The target is proline, glutamate and leucine rich protein 1 from the bat Molossus molossus, in a sequence that may represent a single domain. The site is a mostly helical surface of mixed hydrophobic and charged character, with an adjoining loop.

Target sequence: MFQQHCVSWLRSIQQVLQSQDPPPTMDLAVAVLRDLLRYAAQLPTLFRDISMNHLPGLLTSLLGLRPECELSALEGMKACMTYFPRACGSLKSHKQTPVGLSPAFGARVSGKV

Starting design, a 68-residue minibinder: PTRLEELKKEFEEEIKKLKEEYKEAEKEEDEEEVEDLKGQAIGYQILIDKIDGKPESFNEDVDIEDLV

Here is the predicted structure of the unmutated complex.
Amino acid sequence: MFQQHCVSWLRSIQQVLQSQDPPPTMDLAVAVLRDLLRYAAQLPTLFRDISMNHLPGLLTSLLGLRPECELSALEGMKACMTYFPRACGSLKSHKQTPVGLSPAFGARVSGKV
Amino acid sequence: PTRLEELKKEFEEEIKKLKEEYKEAEKEEDEEEVEDLKGQAIGYQILIDKIDGKPESFNEDVDIEDLV
């Protein structure tokens, strides 16, 4: 199914983002990432899975890119904010948070309603 | 203009839109939407600060109107 393959592709992209590959490779990875996020955001189950389980690690990888990859990092962050805006709202006070994805964090925020 | 300058401008425009939506959410007393819009705006401001080479240090008490 596309849903199972999409997550596998996102993990592969994250591995590339964590590599020492040169900036043109990061630009390609981010272009693929943007397309995957665009399609996945239209599928409710995949949207929720990526928002809760994959996006935090992906954002950490993008923010951790080398200075010479800054443009690729910002393009990737833009794509995340574009297609997953609510999930990206956690950047505000937690850019220094360990990669430890806080799955319960979103539940606590909605509990404030 | 460089691509970084274009991105910074785009992020500033997104913050502008979020400020407008924030005002409406406040009027409707929608506390969840208010917090979500503030979080999104702060997210874009963090990216702008990264472009400008500034420290990435915000807290939840920041006034959204003080953002770009």

The binder's two helices lie across target residues Leu71 to Lys92, and its loop reaches target Lys95. Every structure and outcome described here comes from computation, and no affinity has been measured. Each round mutates the incumbent, the best binder so far, and is compared with it.

Round 1 makes Arg3Lys, and predicted affinity is lower. In the first helix, binder Arg3 rests against target Leu71 and forms a salt bridge with Glu75, despite the like charge of nearby Lys78. The variant cannot be placed with confidence. Lysine keeps the charge, so arginine's reach or its broad guanidinium group may matter.

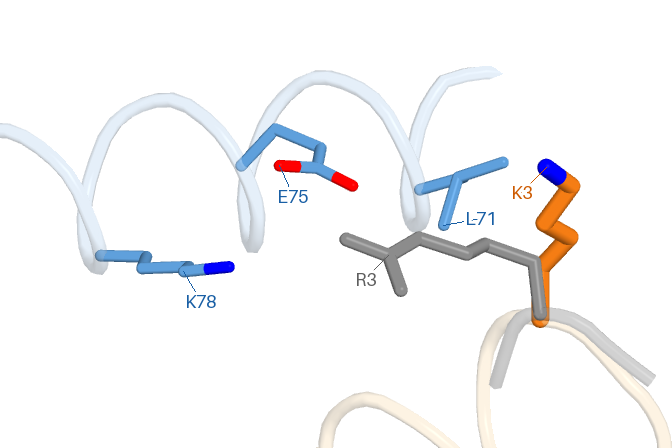
Arg3Lys beside target Leu71, Glu75 and Lys78, with the old side chain gray, the new one orange and target residues blue, as in all close-ups. Dashes in these pictures mark polar contacts in a single prediction; only those that persist from model to model count as bonds in the text.

In round 2, Asp36Asn is predicted to strengthen binding greatly. Binder Asp36, in the second helix, lies against target Arg86 and forms a salt bridge with it. Asn36 instead hydrogen-bonds to the Arg86 backbone and packs against both Arg86 and Gly89. The pose shifts, and binder Ile46 leaves target Leu91. An uncharged side chain may settle more easily against the target backbone here. This variant becomes the incumbent.

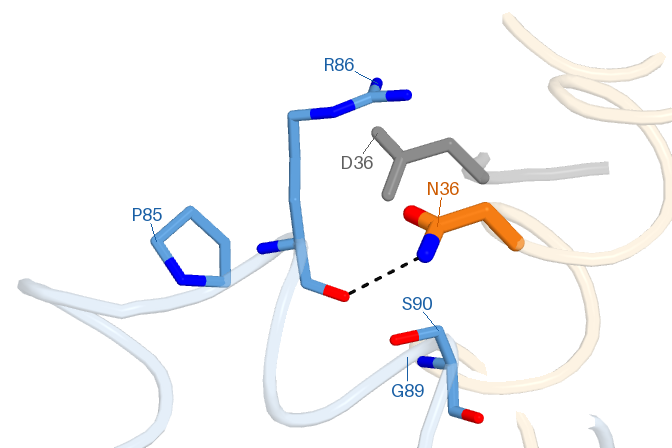
Asp36Asn with target Pro85, Arg86, Gly89 and Ser90.

Round 3 applies the same substitution farther along the second helix, Asp49Asn, and is predicted to be neutral. The pose moves, but neither side chain makes a lasting target contact, which probably explains why this charge is dispensable. The incumbent keeps Asp49.

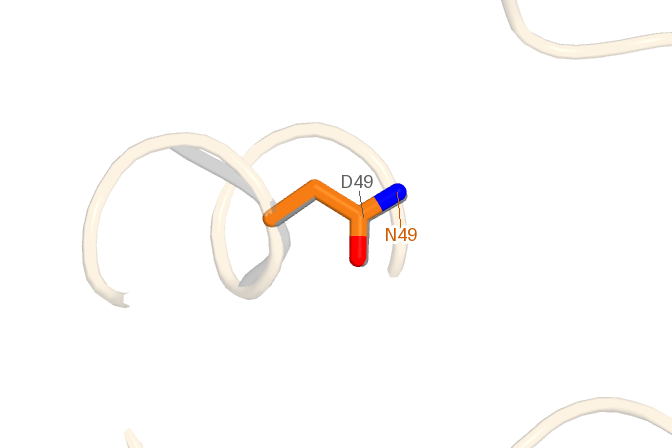
Asp49Asn, with the old binder overlaid on the new pose and no target residue close enough to draw.

Round 4 combines Leu4Phe + Leu47Asp + Phe58Val + Glu60Tyr, giving a far poorer predicted binder. The binder docks differently: Phe4 meets target Val16, Leu28 and Ala29, whereas Leu4 lay on Leu71. Binder Leu47 had covered target Leu74 and Met77, but Asp47 ends up against the like charge of target Asp35. In the binder loop, Tyr60 loses the salt bridge to target Lys92, and position 58 remains unengaged. Charging a hydrophobic contact at 47 is a plausible cause, although it is not tested alone.

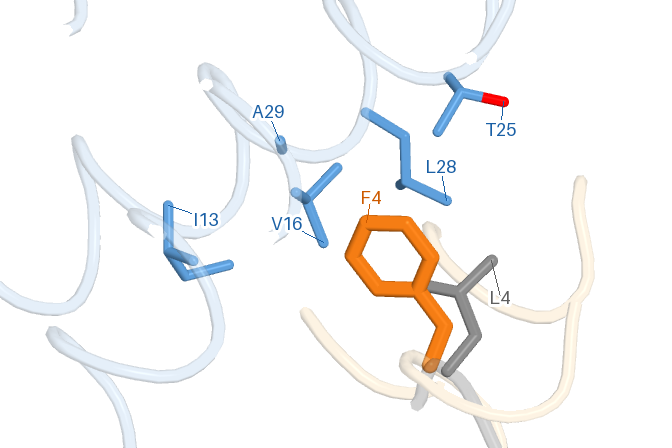
Leu4Phe with target Ile13, Val16, Thr25, Leu28 and Ala29, the old binder overlaid on the new pose.

With Arg3Leu + Leu7Phe + Glu33Lys + Asn36Gln in round 5, predicted affinity decreases sharply. No reliable pose emerges. The mutations remove the binder charges that pair with target Glu75 and Arg86, enlarge the residue lying on Leu74 and Glu75, and lengthen the amide that reaches the Arg86 backbone. Any of these could contribute.

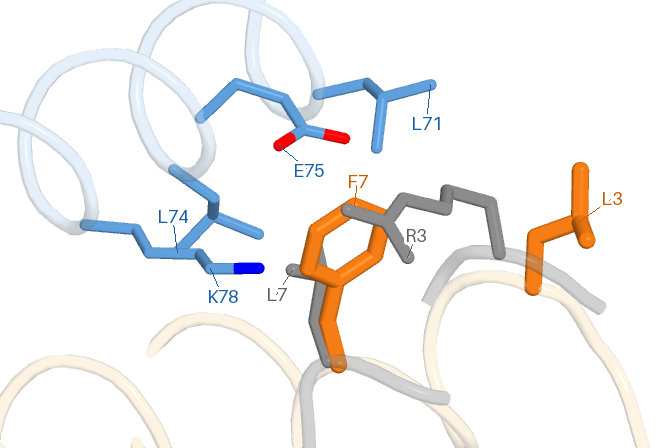
Leu7Phe and Arg3Leu with target Leu71, Leu74, Glu75 and Lys78, the variant overlaid on the earlier pose.

Ile46Lys, in round 6, leaves predicted affinity essentially unchanged. This second-helix position has had no steady target contact since round 2, and lysine adds none, consistent with its tolerating a charge. The mutation is not kept.

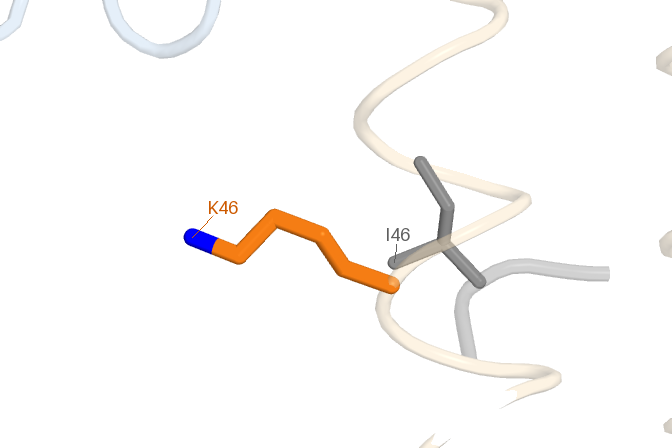
Ile46Lys, with no target residue near enough to draw.

Round 7 introduces Leu7His, which is predicted to be strongly deleterious. Binder Leu7 nestles against target Leu74 and Glu75 from the first helix, whereas the histidine variant has no dependable pose. A polar, flat ring is probably a poor substitute for an aliphatic side chain at this spot.

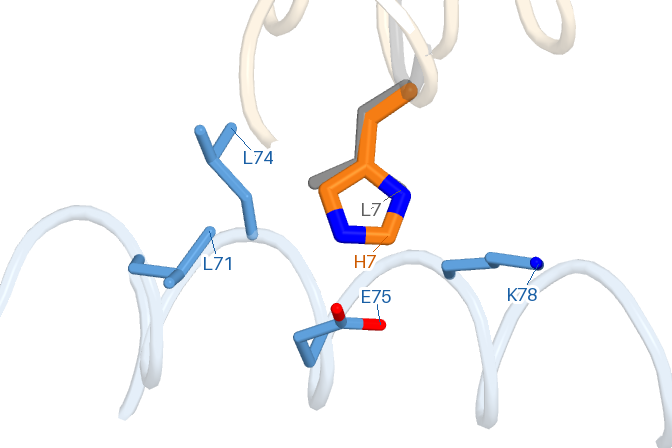
Leu7His with target Leu71, Leu74, Glu75 and Lys78, the variant overlaid on the earlier pose.

The charge reversal Glu20Lys in round 8 is predicted to be neutral. The pose shifts, but this first-helix position does not engage the target with either charge. The incumbent stands.

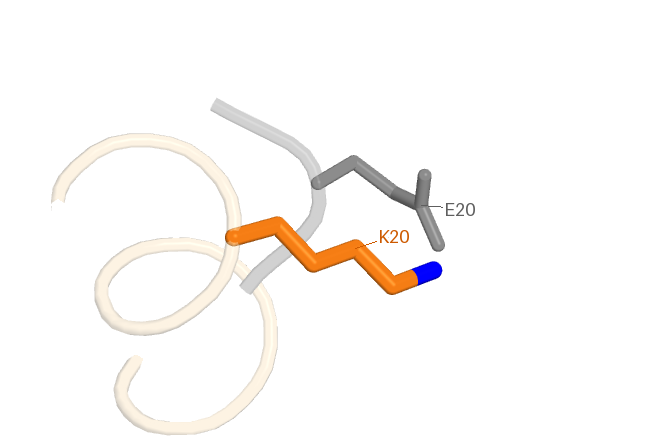
Glu20Lys, with no target residue within drawing range.

Round 9 makes Glu14Lys + Gly43Met + Ser57Val + Glu60Pro, and predicted affinity increases. In the second helix, Gly43 only grazes target Met81, while Met43 packs against it. In the binder loop, Val57 gains a contact with target Gln96 that serine lacked, and Pro60 gives up the salt bridge to Lys92. Position 14 stays clear of the interface. The pose shifts, loosening binder Leu4 from target Leu71.

The added nonpolar packing plausibly accounts for the gain, but no mutation is isolated. All four are carried forward. In this new incumbent, binder Glu35 pairs with target Lys92, and Asn36 also hydrogen-bonds to target Ser90.

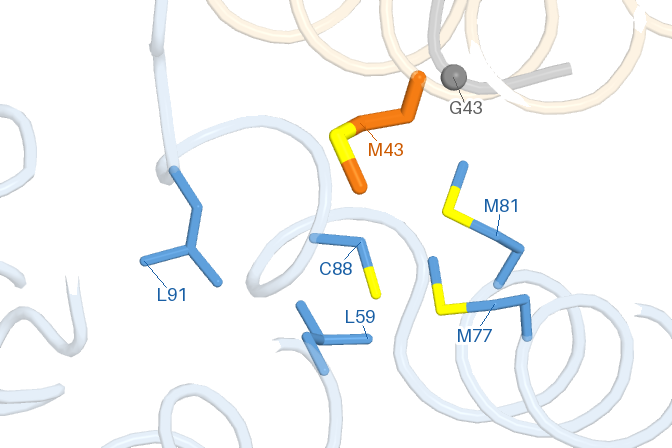
Gly43Met with target Leu59, Met77, Met81, Cys88 and Leu91.

In round 10, Arg3Glu + Phe11Tyr + Glu35Leu + Glu56Leu is predicted to weaken binding severely. The complex cannot be modelled confidently. Glu3 would face target Glu75 with a like charge, and Leu35 cannot keep the salt bridge to Lys92. The other mutations alter the ring lying on target Lys78 and a loop residue that skims Lys95. The disrupted charge pairs are reasonable suspects.

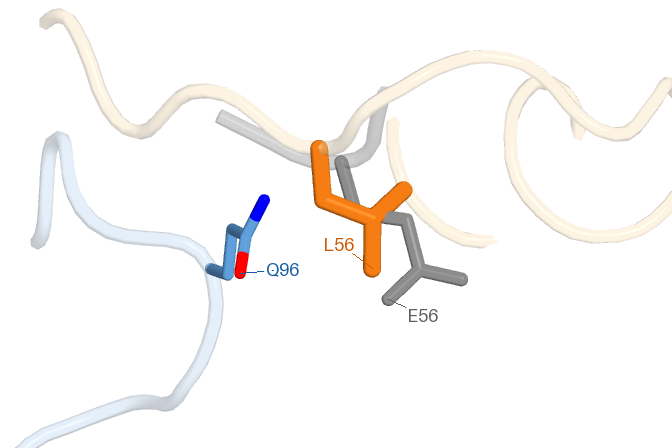
Glu56Leu with target Gln96, the variant overlaid on the earlier pose.

Round 11, Leu7Met + Tyr44Phe + Asn59Arg + Pro60His, yields a poorer predicted binder. Met7 keeps the contacts with target Leu74 and Glu75 and adds Lys78, and Phe44 stays on Met81 as tyrosine did. At previously unengaged loop positions, Arg59 brushes target His94 and Thr97, and His60 forms a backbone hydrogen bond with Thr97. These contacts do not explain the decline.

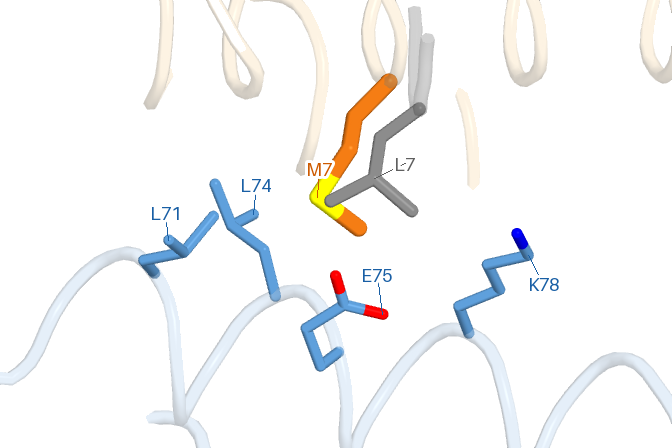
Leu7Met with target Leu71, Leu74, Glu75 and Lys78.

For Arg3Phe in round 12, predicted affinity is much lower. The ring still lies on target Leu71 but cannot form the salt bridge to Glu75. Binder Leu7 also loses Glu75, while Phe58 picks up target Leu91. Together with round 1, this suggests that neither packing nor positive charge alone replaces arginine.

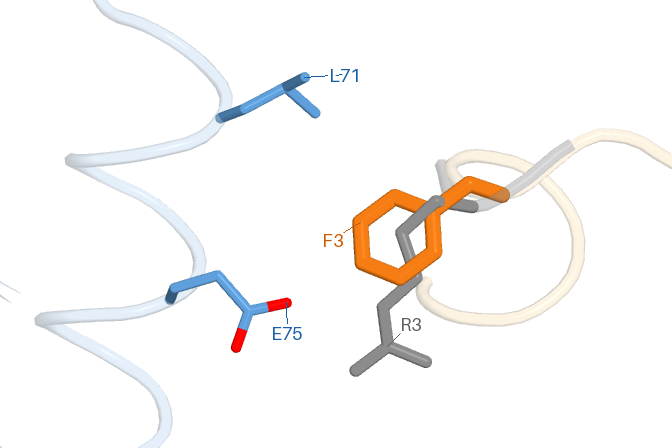
Arg3Phe with target Leu71 and Glu75, the old binder overlaid on the new pose.

Round 13 shortens a loop side chain with Glu56Asp, and predicted affinity holds about level. In a shifted pose, a glancing contact with target Lys95 gives way to packing on Leu101, and binder Phe58 reaches target His94. The loop seems able to exchange partners with little consequence. Glu56 is retained.

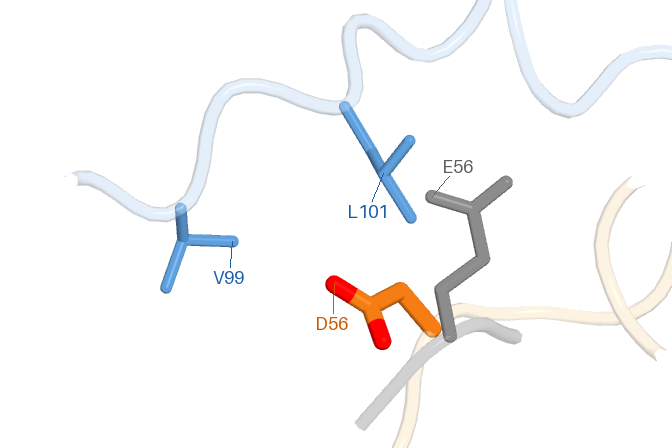
Glu56Asp with target Val99 and Leu101, the old binder overlaid on the new pose.

Leu7Ala, in round 14, is predicted to be highly deleterious. Alanine no longer reaches target Leu74 or Glu75. The pose shifts, and binder Arg3 leaves target Leu71 as Leu4 moves onto it. Alongside the histidine result, this suggests that position 7 needs both bulk and hydrophobicity to seat the first helix.

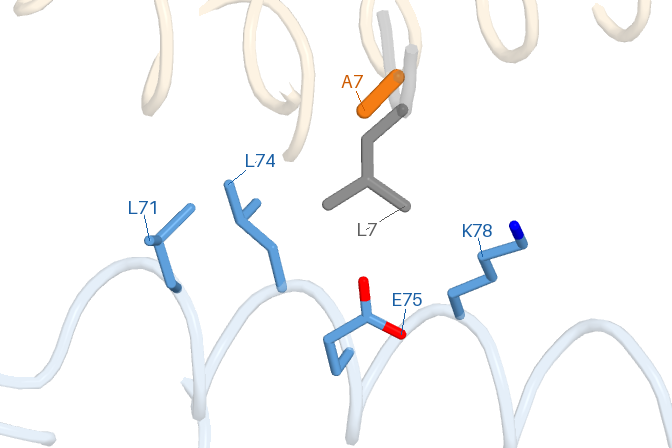
Leu7Ala with target Leu71, Leu74, Glu75 and Lys78.

In round 15, Asn36Tyr + Leu47Phe + Val57Asp + Pro60Asp is predicted to weaken binding. Tyr36 packs on target Arg86 and Ser90 without asparagine's hydrogen bonds. Phe47 keeps Met77 but trades Leu74 for Met81, and binder Leu7 also loses Leu74 as the pose shifts. Asp57 lets go of target Gln96, and Asp60 only skims Lys92. New packing by binder Leu4 on target Leu71 and Met43 on Leu59 does not compensate. Reduced coverage of Leu74 may be part of the cost.

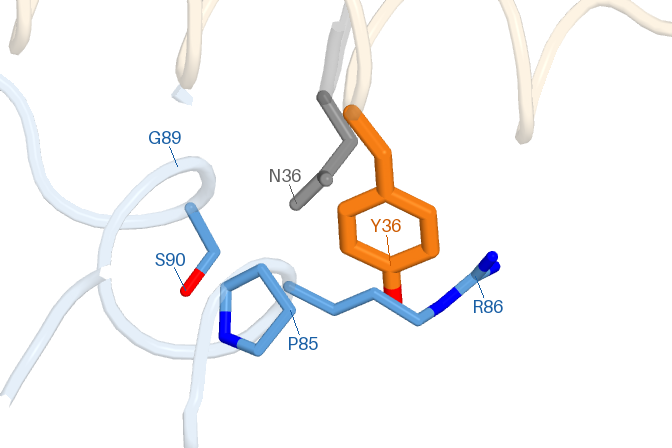
Asn36Tyr with target Pro85, Arg86, Gly89 and Ser90.

Round 16 tests Arg3Lys + Asn36Tyr + Gln40Tyr + Pro60Glu, and predicted affinity decreases greatly. Lys3 touches target Leu71 but makes no salt bridge to Glu75. Tyr36 lies on Pro85, Arg86 and Gly89, again without hydrogen bonds. Where Gln40 covered target Pro85 and Gly89, Tyr40 covers Pro85 and Met81 and hydrogen-bonds to the Met81 backbone. Glu60 rests on Lys92. Arg3Lys was unfavorable by itself in round 1 and probably contributes here.

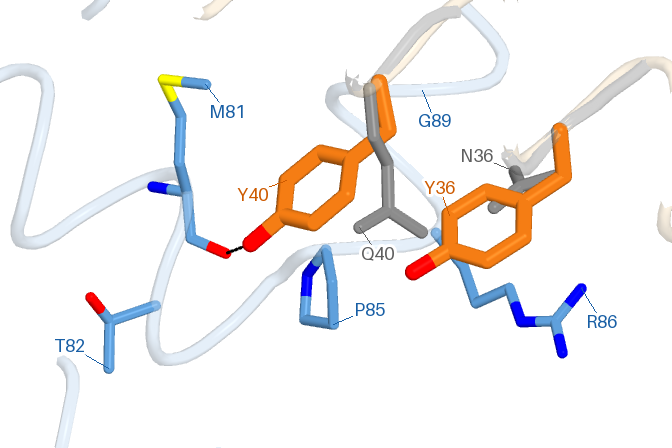
Asn36Tyr and Gln40Tyr with target Met81, Thr82, Pro85, Arg86 and Gly89, the old binder overlaid on the new pose.

Round 17 isolates Asn36Tyr, which is predicted to be neutral. The ring packs against target Arg86 and Ser90 in place of the hydrogen bonds, and the shifted pose brings binder Glu35 and Phe58 onto target Leu91. Those hydrogen bonds thus appear replaceable, and the declines in rounds 15 and 16 probably involve the other mutations. The incumbent keeps Asn36.

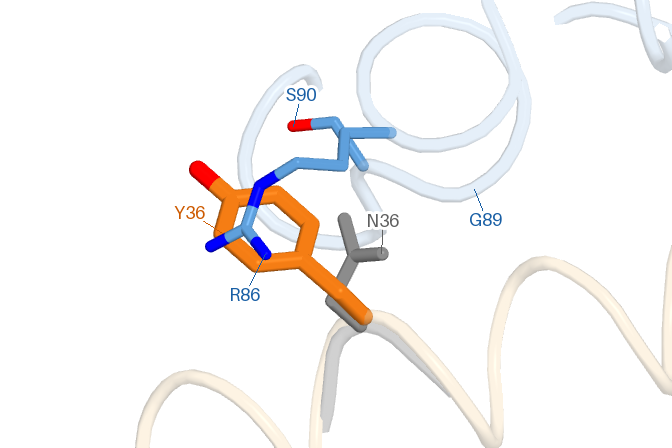
Asn36Tyr with target Arg86, Gly89 and Ser90, the old binder overlaid on the new pose.

Round 18 makes Leu4Ala + Phe11Thr + Glu33Thr + Val57Ser, a much poorer predicted binder. Its placement on the target is uncertain. Each side chain becomes smaller, at positions that had lightly touched target Glu70, Leu71 and Leu74, packed on Lys78, paired with Arg86 and rested on Gln96, respectively. The loss may be cumulative.

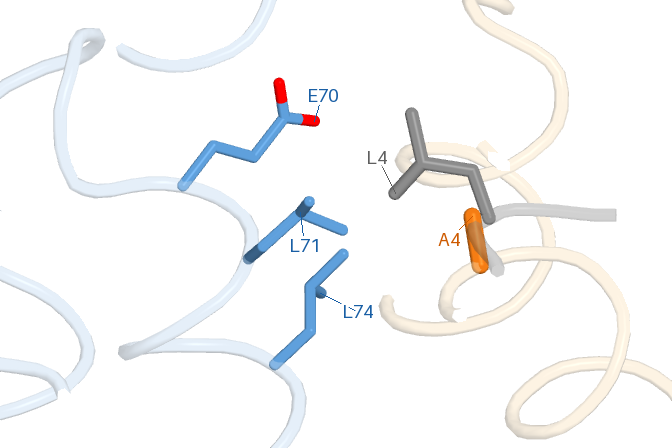
Leu4Ala with target Glu70, Leu71 and Leu74.

With Leu7Met + Gln40Glu + Glu56Lys + Phe58Tyr in round 19, predicted affinity is lower. Met7 again adds target Lys78 to its contacts. Glu40 keeps Pro85 and trades Gly89 for a salt bridge to Arg86, while the loop's faint contacts move from target Lys95 and Ser93 to Leu101 and His94. In the shifted pose, binder Lys50 reaches target Leu74, but Asn36 loses Gly89 and its bond to the Arg86 backbone. As in round 2, an extra salt bridge to Arg86 does not guarantee a better prediction, though the cause here is not isolated.

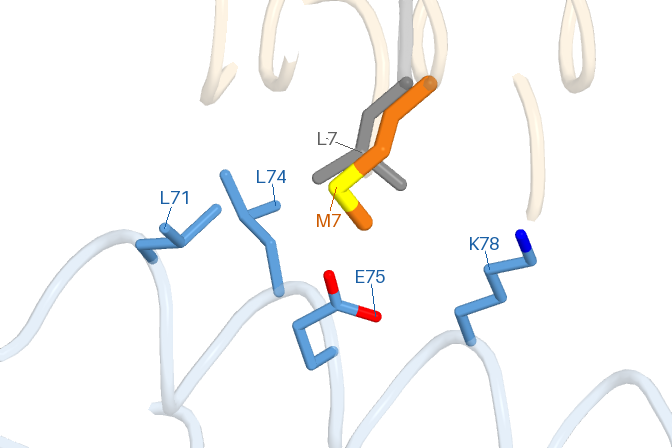
Leu7Met with target Leu71, Leu74, Glu75 and Lys78.

The best design overall is the round 9 incumbent, carrying Glu14Lys + Asp36Asn + Gly43Met + Ser57Val + Glu60Pro. It has a confidently modelled interface and is a far better predicted binder than the start.

Final sequence: PTRLEELKKEFEEKIKKLKEEYKEAEKEEDEEEVENLKGQAIMYQILIDKIDGKPEVFNPDVDIEDLV

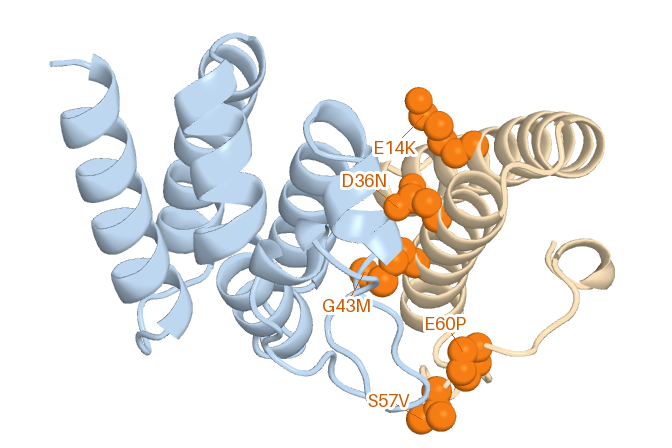
The whole final complex, with the target pale blue, the binder pale orange and side chains that differ from the start as orange spheres.

Against this target, the predictions favor a first helix anchored by Arg3, which combines packing on target Leu71 with a salt bridge to Glu75, and by Leu7 on target Leu74 and Glu75. On the second helix, they favor an uncharged residue at 36 beside target Arg86, with asparagine well ahead of aspartate and tyrosine comparable to asparagine.

Other features of the favored interface lack single-mutation tests. Binder Met43, Tyr44, Leu47 and Ile51 supply hydrophobic cover for target Leu74, Met77 and Met81. Binder Gln40 lies on target Pro85 and Gly89, Phe11 on Lys78, and Val57 on Gln96. Binder Glu10, Glu33 and Glu35 pair with target Lys78, Arg86 and Lys92, respectively.

The predictions argue against replacing Arg3, even with lysine, against a small or polar residue at 7 and, less directly, against a charge at 47. The substitutions tried alone at binder positions 20, 46, 49 and 56, which lie outside the interface or at its edge, offer no predicted gain.